# Substitutions in a minibinder against a type I restriction enzyme R protein N-terminal domain-containing protein

Target sequence: MQDLNFPAYDFRLKNSENKVWIFDEIRKKFVVLQPEEWVRQHAIKFLIHEKKYPKSHINVEKQLKVNKVVKRYDIVVFDVDGGIRVLVECKAPNIKINQKTFDQIAQYNMRLGAEYLMVTNGLDHYFCKMDYSEEKYHFLEQVPDFSR

Starting minibinder: MSAAEQLRALREFRRRGLRARDKAQVPKLTAEELEVYIEVLERIAADPETSEEHRAFLREYLAMLREQLARVRAQ

Predicted complex (target, then binder):
Amino acid sequence: MQDLNFPAYDFRLKNSENKVWIFDEIRKKFVVLQPEEWVRQHAIKFLIHEKKYPKSHINVEKQLKVNKVVKRYDIVVFDVDGGIRVLVECKAPNIKINQKTFDQIAQYNMRLGAEYLMVTNGLDHYFCKMDYSEEKYHFLEQVPDFSR
Amino acid sequence: MSAAEQLRALREFRRRGLRARDKAQVPKLTAEELEVYIEVLERIAADPETSEEHRAFLREYLAMLREQLARVRAQ
């Protein structure tokens, strides 16, 4: 697979049905490895190992299990008090991240109330903090570490 | 009601710790979103590192979310 702009992590891979599968430690199952999934699995490792979020706080949505109206995120990270700390959108490495990406996730996030957004294609990473009083977002250099 | 008002109500509910007297404070989530919240919060409540204070809060919050899920499914 393509090298990403993340630390090197260990993954469980297997070959089945002429496809490569990668183990998702949050969903506890093998999923088909595709370019976006490679980015998503790195983002999960990043949250756990670099930002110190417990696995219990992380949820990964399945592709296409909701109608077009409902979900525009790949990973959701919860705080201990039940709030959403970080909402993450993953793209394949060849997809350029643009304003439409942020507008879509920010609009969806108005329903969820996540404090931070992260968007990544595995090569470029963007972080922002939501400003709910002005209904906009501000770019940051990083999302916060987990704190109990 | 705006998303900003819903977010503020949820944050106030969480800060005041576990008073679920006004169900309107729980944000209006889809059934799918509620299922995600419930699943993850159950995992956090089961996590040995979660304090008993947070665990007790989560149990009350989960009860509210389960009631909301039932209402959404009945529509």
């Amino acid at each position: 697979m393509q090298d990403l702009n993340f630390p090197a992590y260990d993954f469980r891979l297997k070959n089945s049905e002429n496809k490569v599968w990668i183990f998702d430690e949050i969903r506890k199952k093998f999923v088909v490895l595709q370019p976006e999934e490679w980015v998503r699995q790195h983002a999960i490792k990043f949250l756990i190992h670099e930002k110190k979020y417990p696995k219990s706080h992380i949820n990964v949505e399945k592709q296409l299990k909701v109608n077009k109206v409902v979900k525009r995120y790949d990973i959701v990270v919860f705080d201990v008090d039940g709030g959403i700390r970080v909402l993450v959108e993953c793209k394949a490495p060849n997809i350029k991240i643009n304003q439409k990406t942020f507008d879509q996730i920010a609009q969806y996030n108005m329903r969820l109330g996540a404090e931070y957004l992260m968007v990544t294609n595995g090569l470029d990473h963007y972080f922002c903090k939501m400003d709910y009083s002005e209904e906009k977002y501000h770019f940051l250099e990083q999302v916060p570490d987990f704190s109990r | 009601m705006s998303a900003a008002e819903q977010l503020r109500a949820l944050r106030e509910f969480r800060r005041r710790g576990l008073r679920a007297r006004d169900k309107a404070q729980v944000p209006k989530l889809t059934a799918e979103e509620l299922e995600v919240y419930i699943e993850v919060l159950e995992r956090i409540a089961a996590d040995p590192e979660t304090s008993e204070e947070h665990r007790a809060f989560l149990r009350e919050y989960l009860a509210m979310l389960r009631e909301q899920l039932a209402r959404v499914r009945a529509q």

All structures and binding effects described here are computed with a model, not measured.

## K28Q/L58N/Y61R

The first parent, the best design so far, is the starting minibinder. Its Lys28 grazes target Arg111, Leu58 brushes the target's Val80–Gly82 loop, and Tyr61 rests on Gly82 of that loop. The candidate is a poorer predicted binder and is dropped. It has no reliable pose, so there are no new contacts to show which substitution matters.

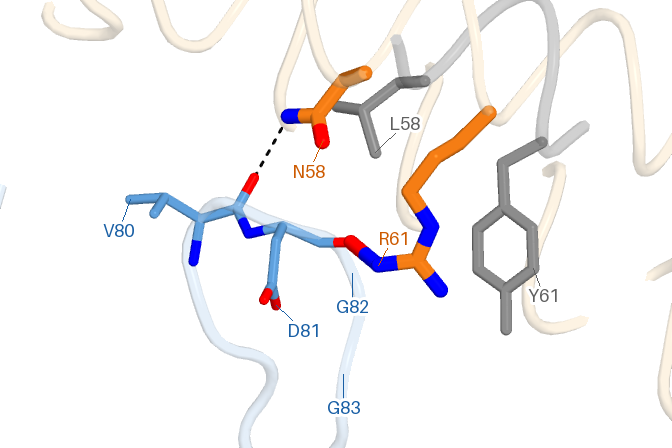
L58N and Y61R near target Val80, Asp81, Gly82 and Gly83, with old side chains in gray, new ones in orange and target residues in blue. Dashes in these pictures mark polar contacts in a single prediction; some don't hold up in repeat predictions, and the text doesn't count them.

## L58N/Y61R

This candidate keeps Lys28 and replaces only the two third-helix residues beside the target's Val80–Gly82 loop. The modelled interaction gets weaker, and the parent stays. The pose is again uncertain. K28Q is therefore not needed for a loss, though the remaining two substitutions cannot be told apart.

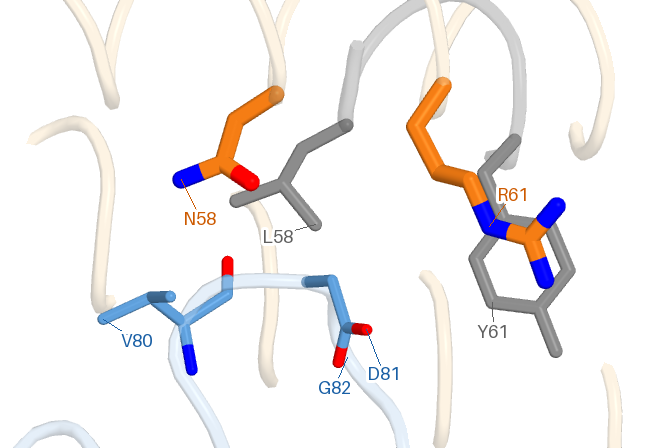
L58N and Y61R beside target Val80, Asp81 and Gly82.

## E33Y/H54I

Binder Glu33 forms a salt bridge with target Arg111, and His54 lies against target Val80. Replacing both is expected to reduce affinity, so neither change is kept. The model cannot place the candidate with confidence. Tyrosine has no charge to pair with arginine, which offers one explanation, but isoleucine at 54 may also contribute.

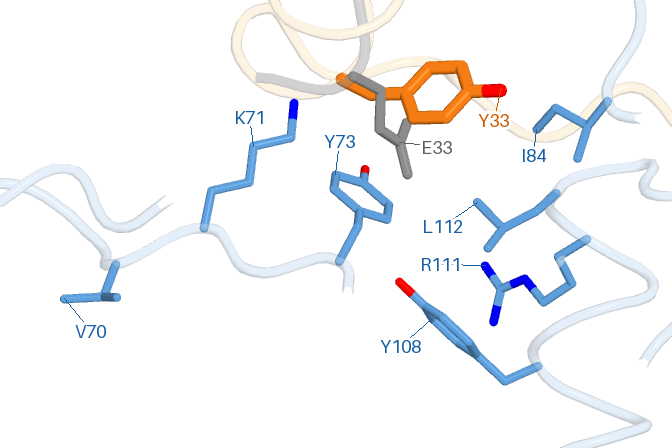
E33Y among target residues including Tyr73, Tyr108, Arg111 and Leu112.

## E32N/Y37H

On the binder's second helix, Glu32 has no lasting target contact, while Tyr37 packs against target Phe78 and Ile84. The result is a predicted loss, and the parent stands. No dependable pose emerges. Histidine is smaller and more polar than tyrosine and may cover this hydrophobic patch less well, although it is not tested alone.

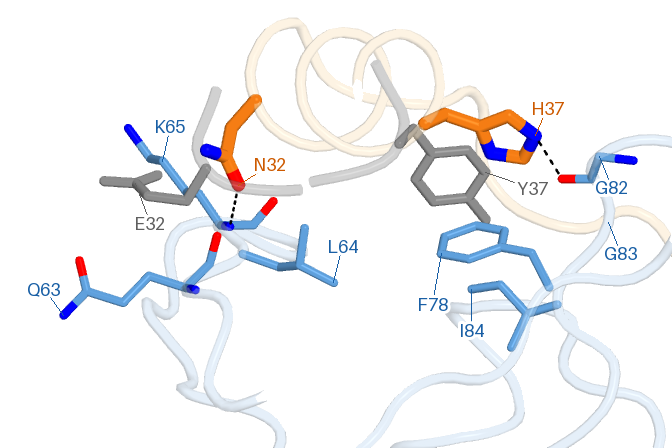
Y37H and E32N with target Leu64, Lys65, Phe78 and Ile84.

## L41N/E49Y

Binder Leu41 sits against target Gly82, and Glu49, in the loop after the second helix, touches target Arg148. The modelled interaction gets much stronger, and this candidate becomes the parent.

Asn41 keeps the packing on Gly82 and adds a hydrogen bond to its backbone. Tyr49 makes no consistent contact. The binder also shifts, bringing its Val36 onto target Phe78. Glycine leaves its backbone accessible, so an amide that can bond to it plausibly suits this spot better than leucine, though the gain belongs to the pair.

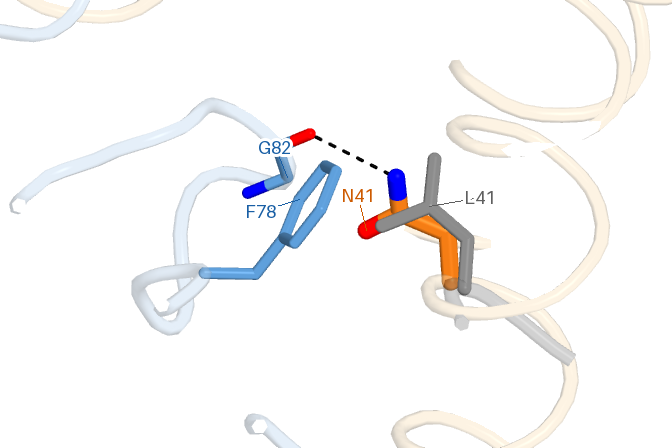
L41N next to target Phe78 and Gly82.

## E33A/D47N/Y61F

In the new parent, Glu33 pairs with target Arg111 and touches Leu112, Asp47 hydrogen-bonds to target Ser56, and Tyr61 lies on target Gly82. The candidate is a far poorer predicted binder and is set aside. Its placement is unresolved. As with E33Y, the acid facing Arg111 is gone, making that salt bridge a reasonable suspect among the three changes.

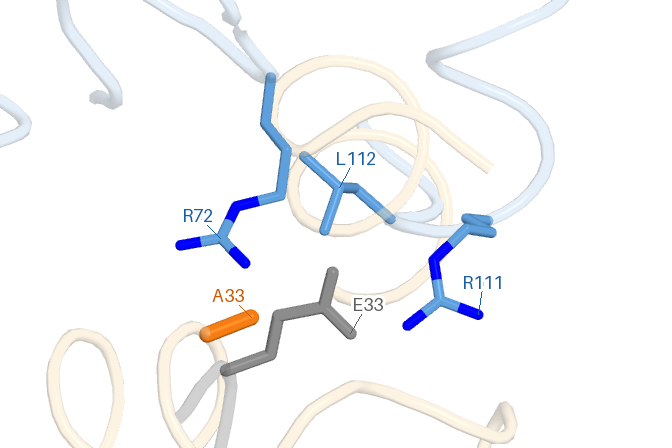
E33A, overlaid on the parent's pose, with target Arg72, Arg111 and Leu112.

## V40L/R43V

Binder Val40 fits against target His57, Asn59 and Phe78. One turn along, Arg43 hydrogen-bonds to target Asn59 and the backbone of Ile58. A large predicted loss follows, leaving the parent in place. The model settles on no pose. Valine cannot supply arginine's side-chain hydrogen bonds, and leucine may crowd the space at 40; either could account for the result.

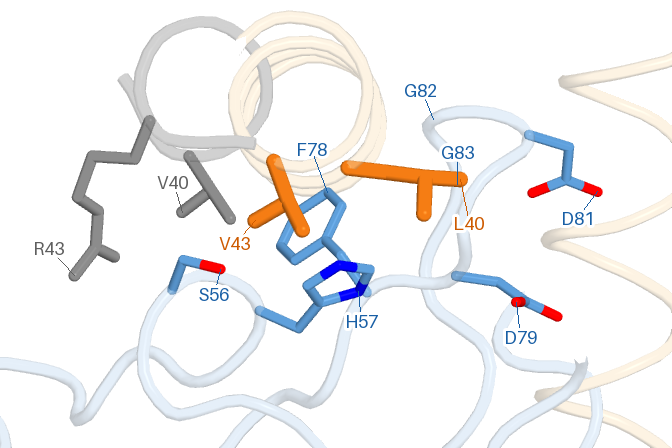
V40L and R43V, overlaid on the parent's pose, near target Ser56, His57 and Phe78.

## F13L/H54F/F57Y

All three binder positions face the same target loop: Phe13 skims Val80, His54 packs against it, and Phe57 lies on Asp81. By the computed score the candidate is far inferior, and it is discarded. Without a trustworthy pose, the contacts offer no explanation, although this is another loss involving His54.

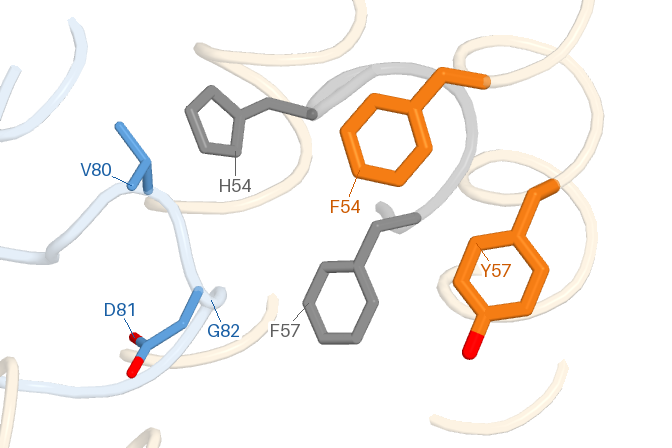
H54F and F57Y, overlaid on the parent's pose, beside target Val80, Asp81 and Gly82.

## R43K/H54Y

Here the substitutions affect binder Arg43, which bonds to target Ile58 and Asn59, and His54, the neighbor of target Val80. They are expected to reduce affinity sharply and are not carried forward. The binding mode is uncertain. Lysine keeps the charge but lacks arginine's broad array of hydrogen-bond donors, and tyrosine may be too large at 54. The two effects cannot be separated.

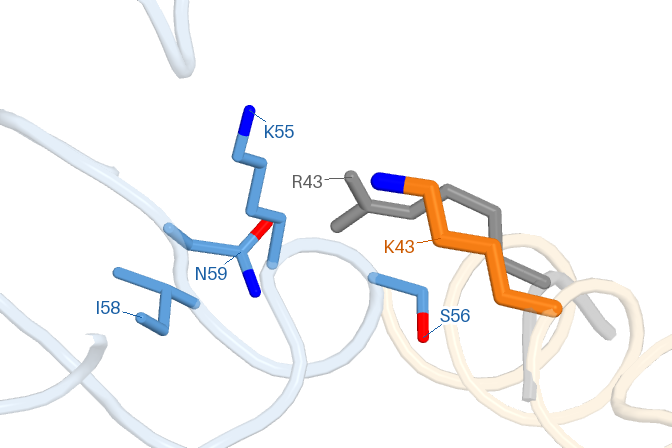
R43K with target Lys55, Ser56, Ile58 and Asn59.

## G17E/K28Q/Y37F

Binder Gly17 has no stable contact, and Lys28 only grazes target Arg111. Tyr37 packs on target Phe78 and Ile84 and hydrogen-bonds to the backbone of Leu112. This candidate is a better predicted binder and takes over as the parent.

Phe37 retains the hydrophobic packing without the hydrogen bond, suggesting that the ring matters more than the hydroxyl. Gln28 bonds through its backbone to Arg111, and removing lysine's charge may ease that approach. Glu17 holds no steady contact. The pose moves so that the first helix engages target Asp81, with Leu10 packing on it and Arg14 forming a salt bridge and a hydrogen bond to its backbone. No substitution can be credited individually.

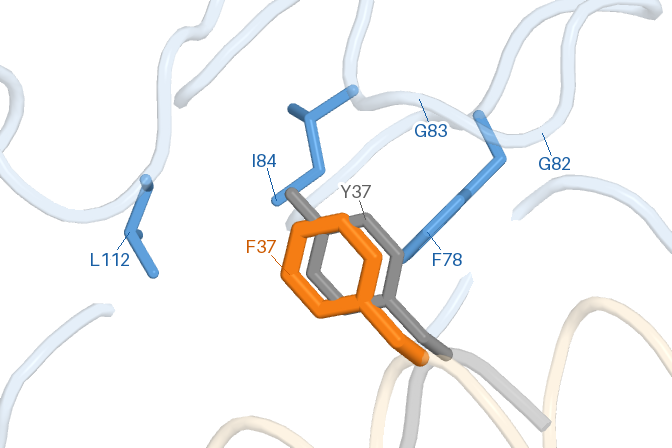
Y37F with target Phe78, Gly82, Gly83, Ile84 and Leu112.

## F37Y/R43Y

Binder Phe37, on target Phe78 and Ile84, reverts to tyrosine. Arg43 now bonds to target Asn59 and the backbones of Ser56 and Ile58. The modelled interaction becomes much weaker, so the parent is retained. No convincing pose is found. Since earlier parents accommodate Tyr37, losing the hydrogen bonds of Arg43 is the likelier cause.

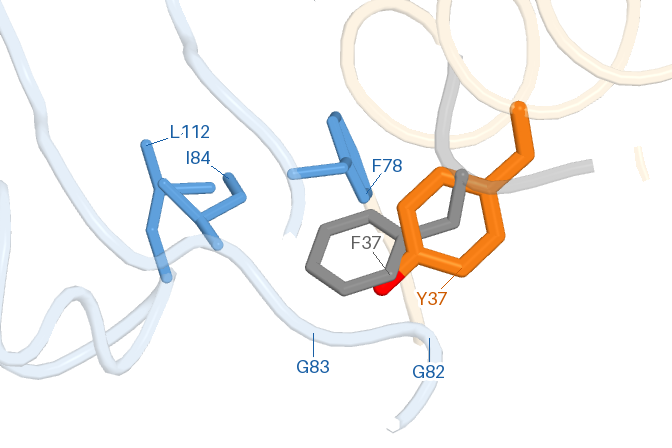
F37Y, overlaid on the parent's pose, facing target Phe78, Ile84 and Leu112.

## F13A/L58N

Binder Phe13 has no regular target contact in this parent, and Leu58 lightly touches target Val80 and Gly82. The predicted loss is large, and the candidate is dropped.

Ala13 and Asn58 make much the same contacts as the residues they replace, yet binder Arg14 loses its salt bridge and hydrogen bond with target Asp81. The two hydrophobic side chains may help hold the binder's helices in position, so trimming them could disturb the interface indirectly.

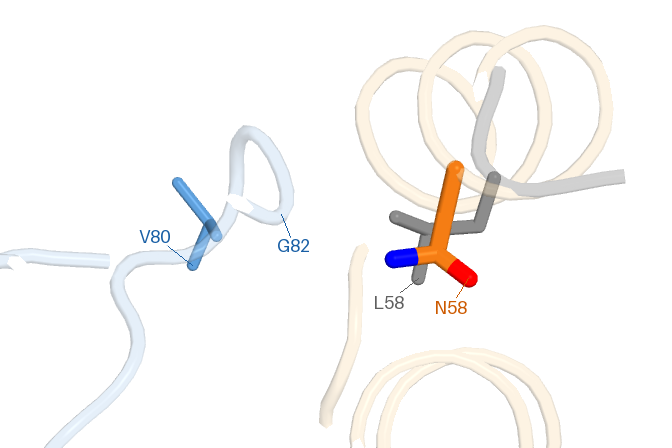
L58N beside target Val80 and Gly82.

## R15F/Y61R/Q68G

Binder Arg15 and Gln68 make no lasting contact with the target, while Tyr61 rests on target Gly82. The candidate is far inferior by the computed score, and the parent is unchanged. With the pose undetermined, contacts cannot explain the outcome. Glycine tends to destabilize a helix, so Q68G could do harm even from outside the interface.

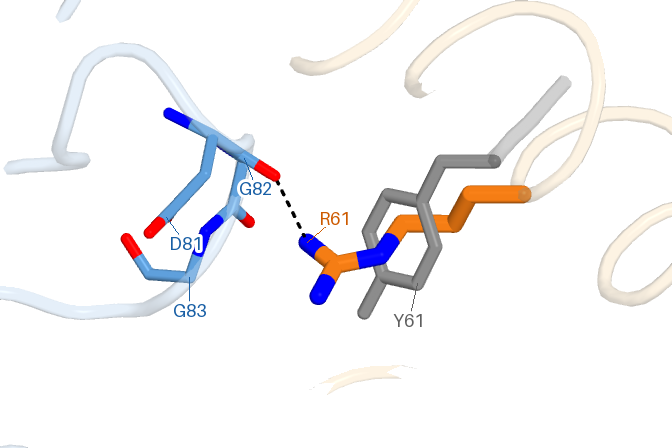
Y61R near target Asp81, Gly82 and Gly83.

## E12Q/V40S/Y61R

Binder Glu12 has no steady partner, Val40 packs against target His57, Asn59 and Phe78, and Tyr61 lies on target Gly82. Together these substitutions are expected to enhance affinity greatly, and all three pass into the new parent.

Ser40 hydrogen-bonds to Asn59 while still touching Phe78. Arg61 stays on Gly82 and bonds to the backbone of target Asp81, and Gln12 remains without a partner. As the pose shifts, binder Leu7, Leu10 and Phe13 gain packing on target Asp81, Asp79 and Glu115, respectively. Binder Leu29 leaves target Leu112, Val36 leaves Phe78, and Arg14 loses its bond to the Asp81 backbone.

A small hydroxyl side chain plausibly suits the edge between polar Asn59 and hydrophobic Phe78, and arginine should complement the acidic loop. Y61R also appears in three candidates with predicted losses, however, so any benefit seems to depend on the changes that accompany it.

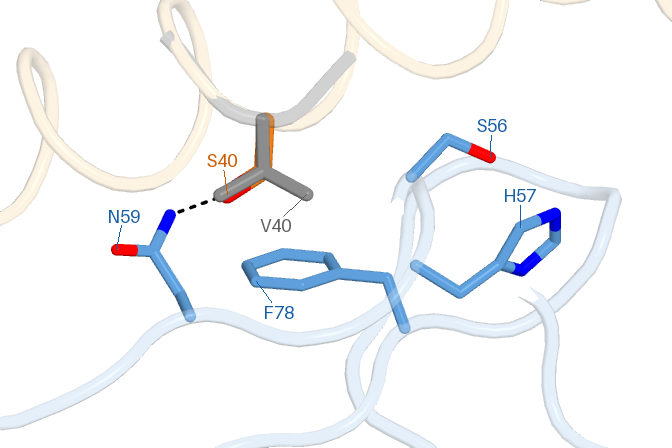
V40S with target Ser56, His57, Asn59 and Phe78.

## V36L/I44Q

Binder Val36 now touches target Tyr73, and Ile44 packs on target His57 and Phe78. The modelled interaction weakens, and the parent is kept.

Leu36 reaches further, adding target Asn59, Leu64 and Phe78, and binder Arg43 regains a bond to Asn59. However, Gln44 keeps only His57, and both Leu58 and Arg61 of the binder lose contacts with target Asp81. The added packing apparently does not make up for a polar residue at 44 and a looser hold on the loop.

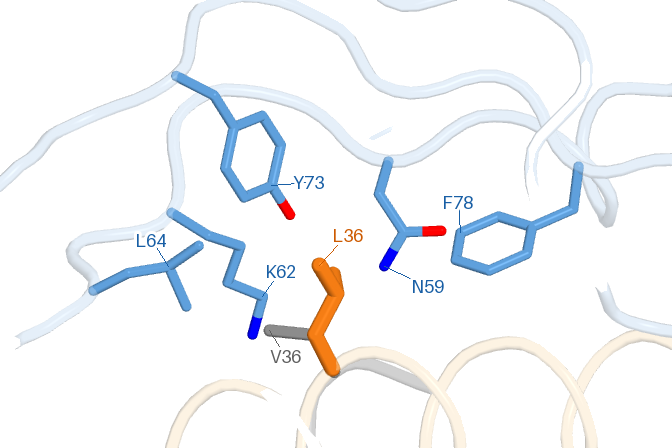
V36L among target Asn59, Lys62, Leu64, Tyr73 and Phe78.

## F13E/S40V

Binder Phe13 lies against target Glu115 and Tyr132, while Ser40 bonds to target Asn59 and touches Phe78. This is a much poorer predicted binder, so it goes no further.

Val40 packs on Asn59 and Phe78 but cannot form the hydrogen bond, and Glu13 has no steady contact. The first helix is repositioned: Leu7 and Leu10 leave the target's acidic loop, while Arg14 forms salt bridges with target Asp79 and Glu115. Repulsion between Glu13 and Glu115 may contribute, as may the missing serine hydroxyl.

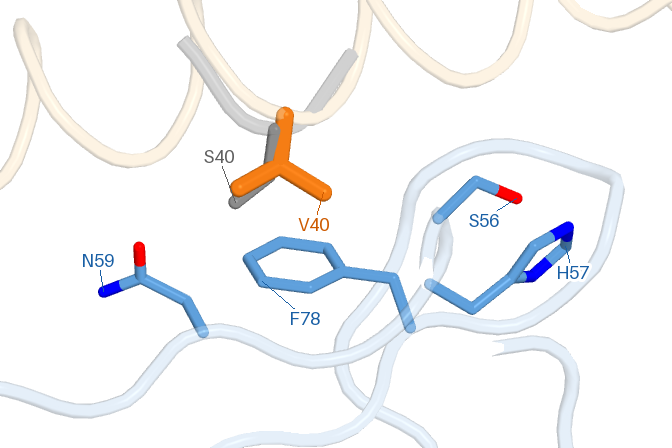
S40V with target Ser56, His57, Asn59 and Phe78.

## L7F/A20V/Y49F

Binder Leu7 packs on target Asp81, Ala20 sits against target Tyr132, and Tyr49 bonds through its backbone to target Arg148. Affinity is expected to fall steeply, and the parent remains.

The binder adopts a different pose. Phe7 meets target Phe6, Phe46 and His125, while Val20 touches target Gln107, Met110 and Glu135, with a backbone-to-backbone bond to the last. Phe49 only brushes Arg148. Binder Leu10 and Phe13 lose their packing on target Asp79, Asp81 and Glu115. The larger residues at 7 and 20 may not fit the parent's arrangement.

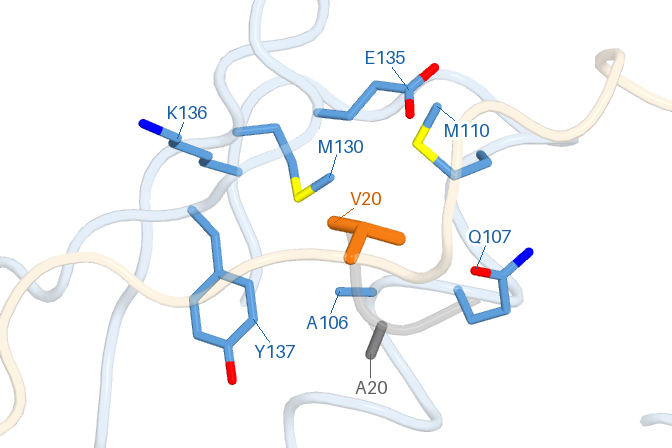
A20V, with the parent overlaid on the candidate's pose, near target Gln107, Met110 and Glu135.

## L29K/I44T

Binder Leu29 makes glancing contact with target Arg111, and Ile44 covers target His57 and Phe78. The outcome is a large predicted loss, and neither substitution is kept. The candidate cannot be placed reliably. Lysine puts a positive charge near Arg111, and threonine, like glutamine before it, makes position 44 more polar; both are plausible liabilities.

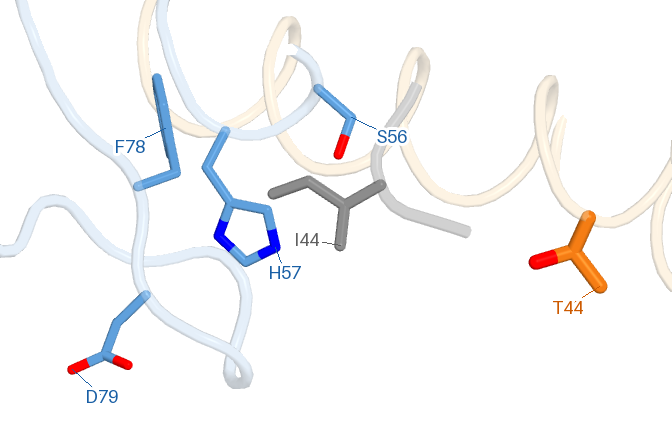
I44T, overlaid on the parent's pose, with target Ser56, His57, Phe78 and Asp79.

## L10F/E32A

Binder Leu10 packs on target Asp79 and Asp81, while Glu32 skims target Leu64 and Lys65. The candidate is inferior by the computed score, and the parent holds.

Phe10 finds no stable contact, and Ala32 only grazes target Gln63 and Leu64. Binder Leu7 and Phe13 lose their packing on target Asp81 and Glu115, and Arg14 loses a bond to the target Gly113 backbone. A new salt bridge from Arg14 to Glu115 and packing of Arg15 on Asp81 apparently do not compensate. The bulkier ring may unseat the first helix.

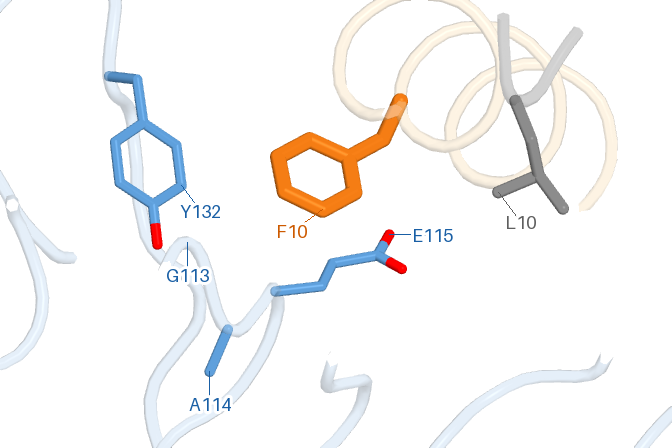
L10F, with the parent overlaid on the candidate's pose, near target Gly113, Ala114, Glu115 and Tyr132.

## The resulting design

The best design is the E12Q/V40S/Y61R candidate, which also inherits L41N/E49Y and G17E/K28Q/Y37F. It is a far better predicted binder than the starting minibinder, and its interface is modelled with confidence.

Final sequence: MSAAEQLRALRQFRRRELRARDKAQVPQLTAEELEVFIESNERIAADPYTSEEHRAFLRERLAMLREQLARVRAQ

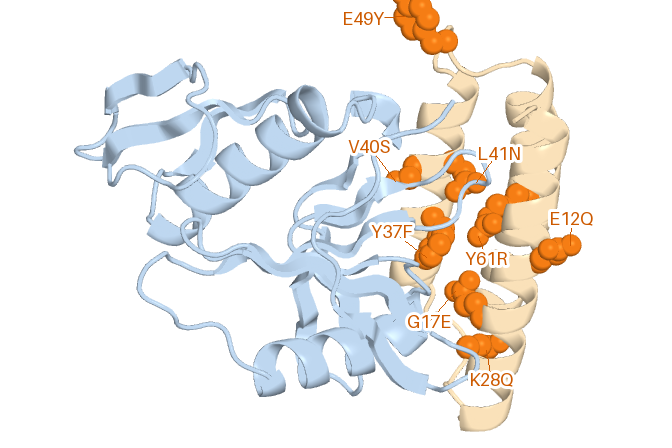
The final complex, with the target in pale blue, the binder in pale orange and side chains that differ from the start as orange spheres.

## What the target wants from a binder

The predictions favor a binder that surrounds the target's Asp79–Ile84 loop and bonds to its backbone. Binder Asn41 reaches Gly82, Arg61 reaches Asp81, and Arg14 reaches Ile84 while pairing with the charge of Asp81. Leu7, Leu10, His54, Phe57 and Leu58 pack along the same loop.

Around target Phe78, the favored binder residues are an aromatic ring at 37, a hydrophobic isoleucine at 44 and a small serine at 40 that bonds to target Asn59. At the edges, binder Arg43 bonds to the backbones of target Lys55 and Ile58, and Asp47 bonds to Ser56. Binder Glu33 pairs with target Arg111, which the backbone of Gln28 also engages, and Phe13 covers target Glu115 and Tyr132.

Every candidate changes several residues, so the cautions are inferences. The predictions disfavor replacing binder Glu33, Arg43 or His54, making 44 or 58 polar, shrinking or charging Phe13, and enlarging 7, 10 or 20. They favor keeping the hold on the target's acidic loop over adding contacts elsewhere at its expense.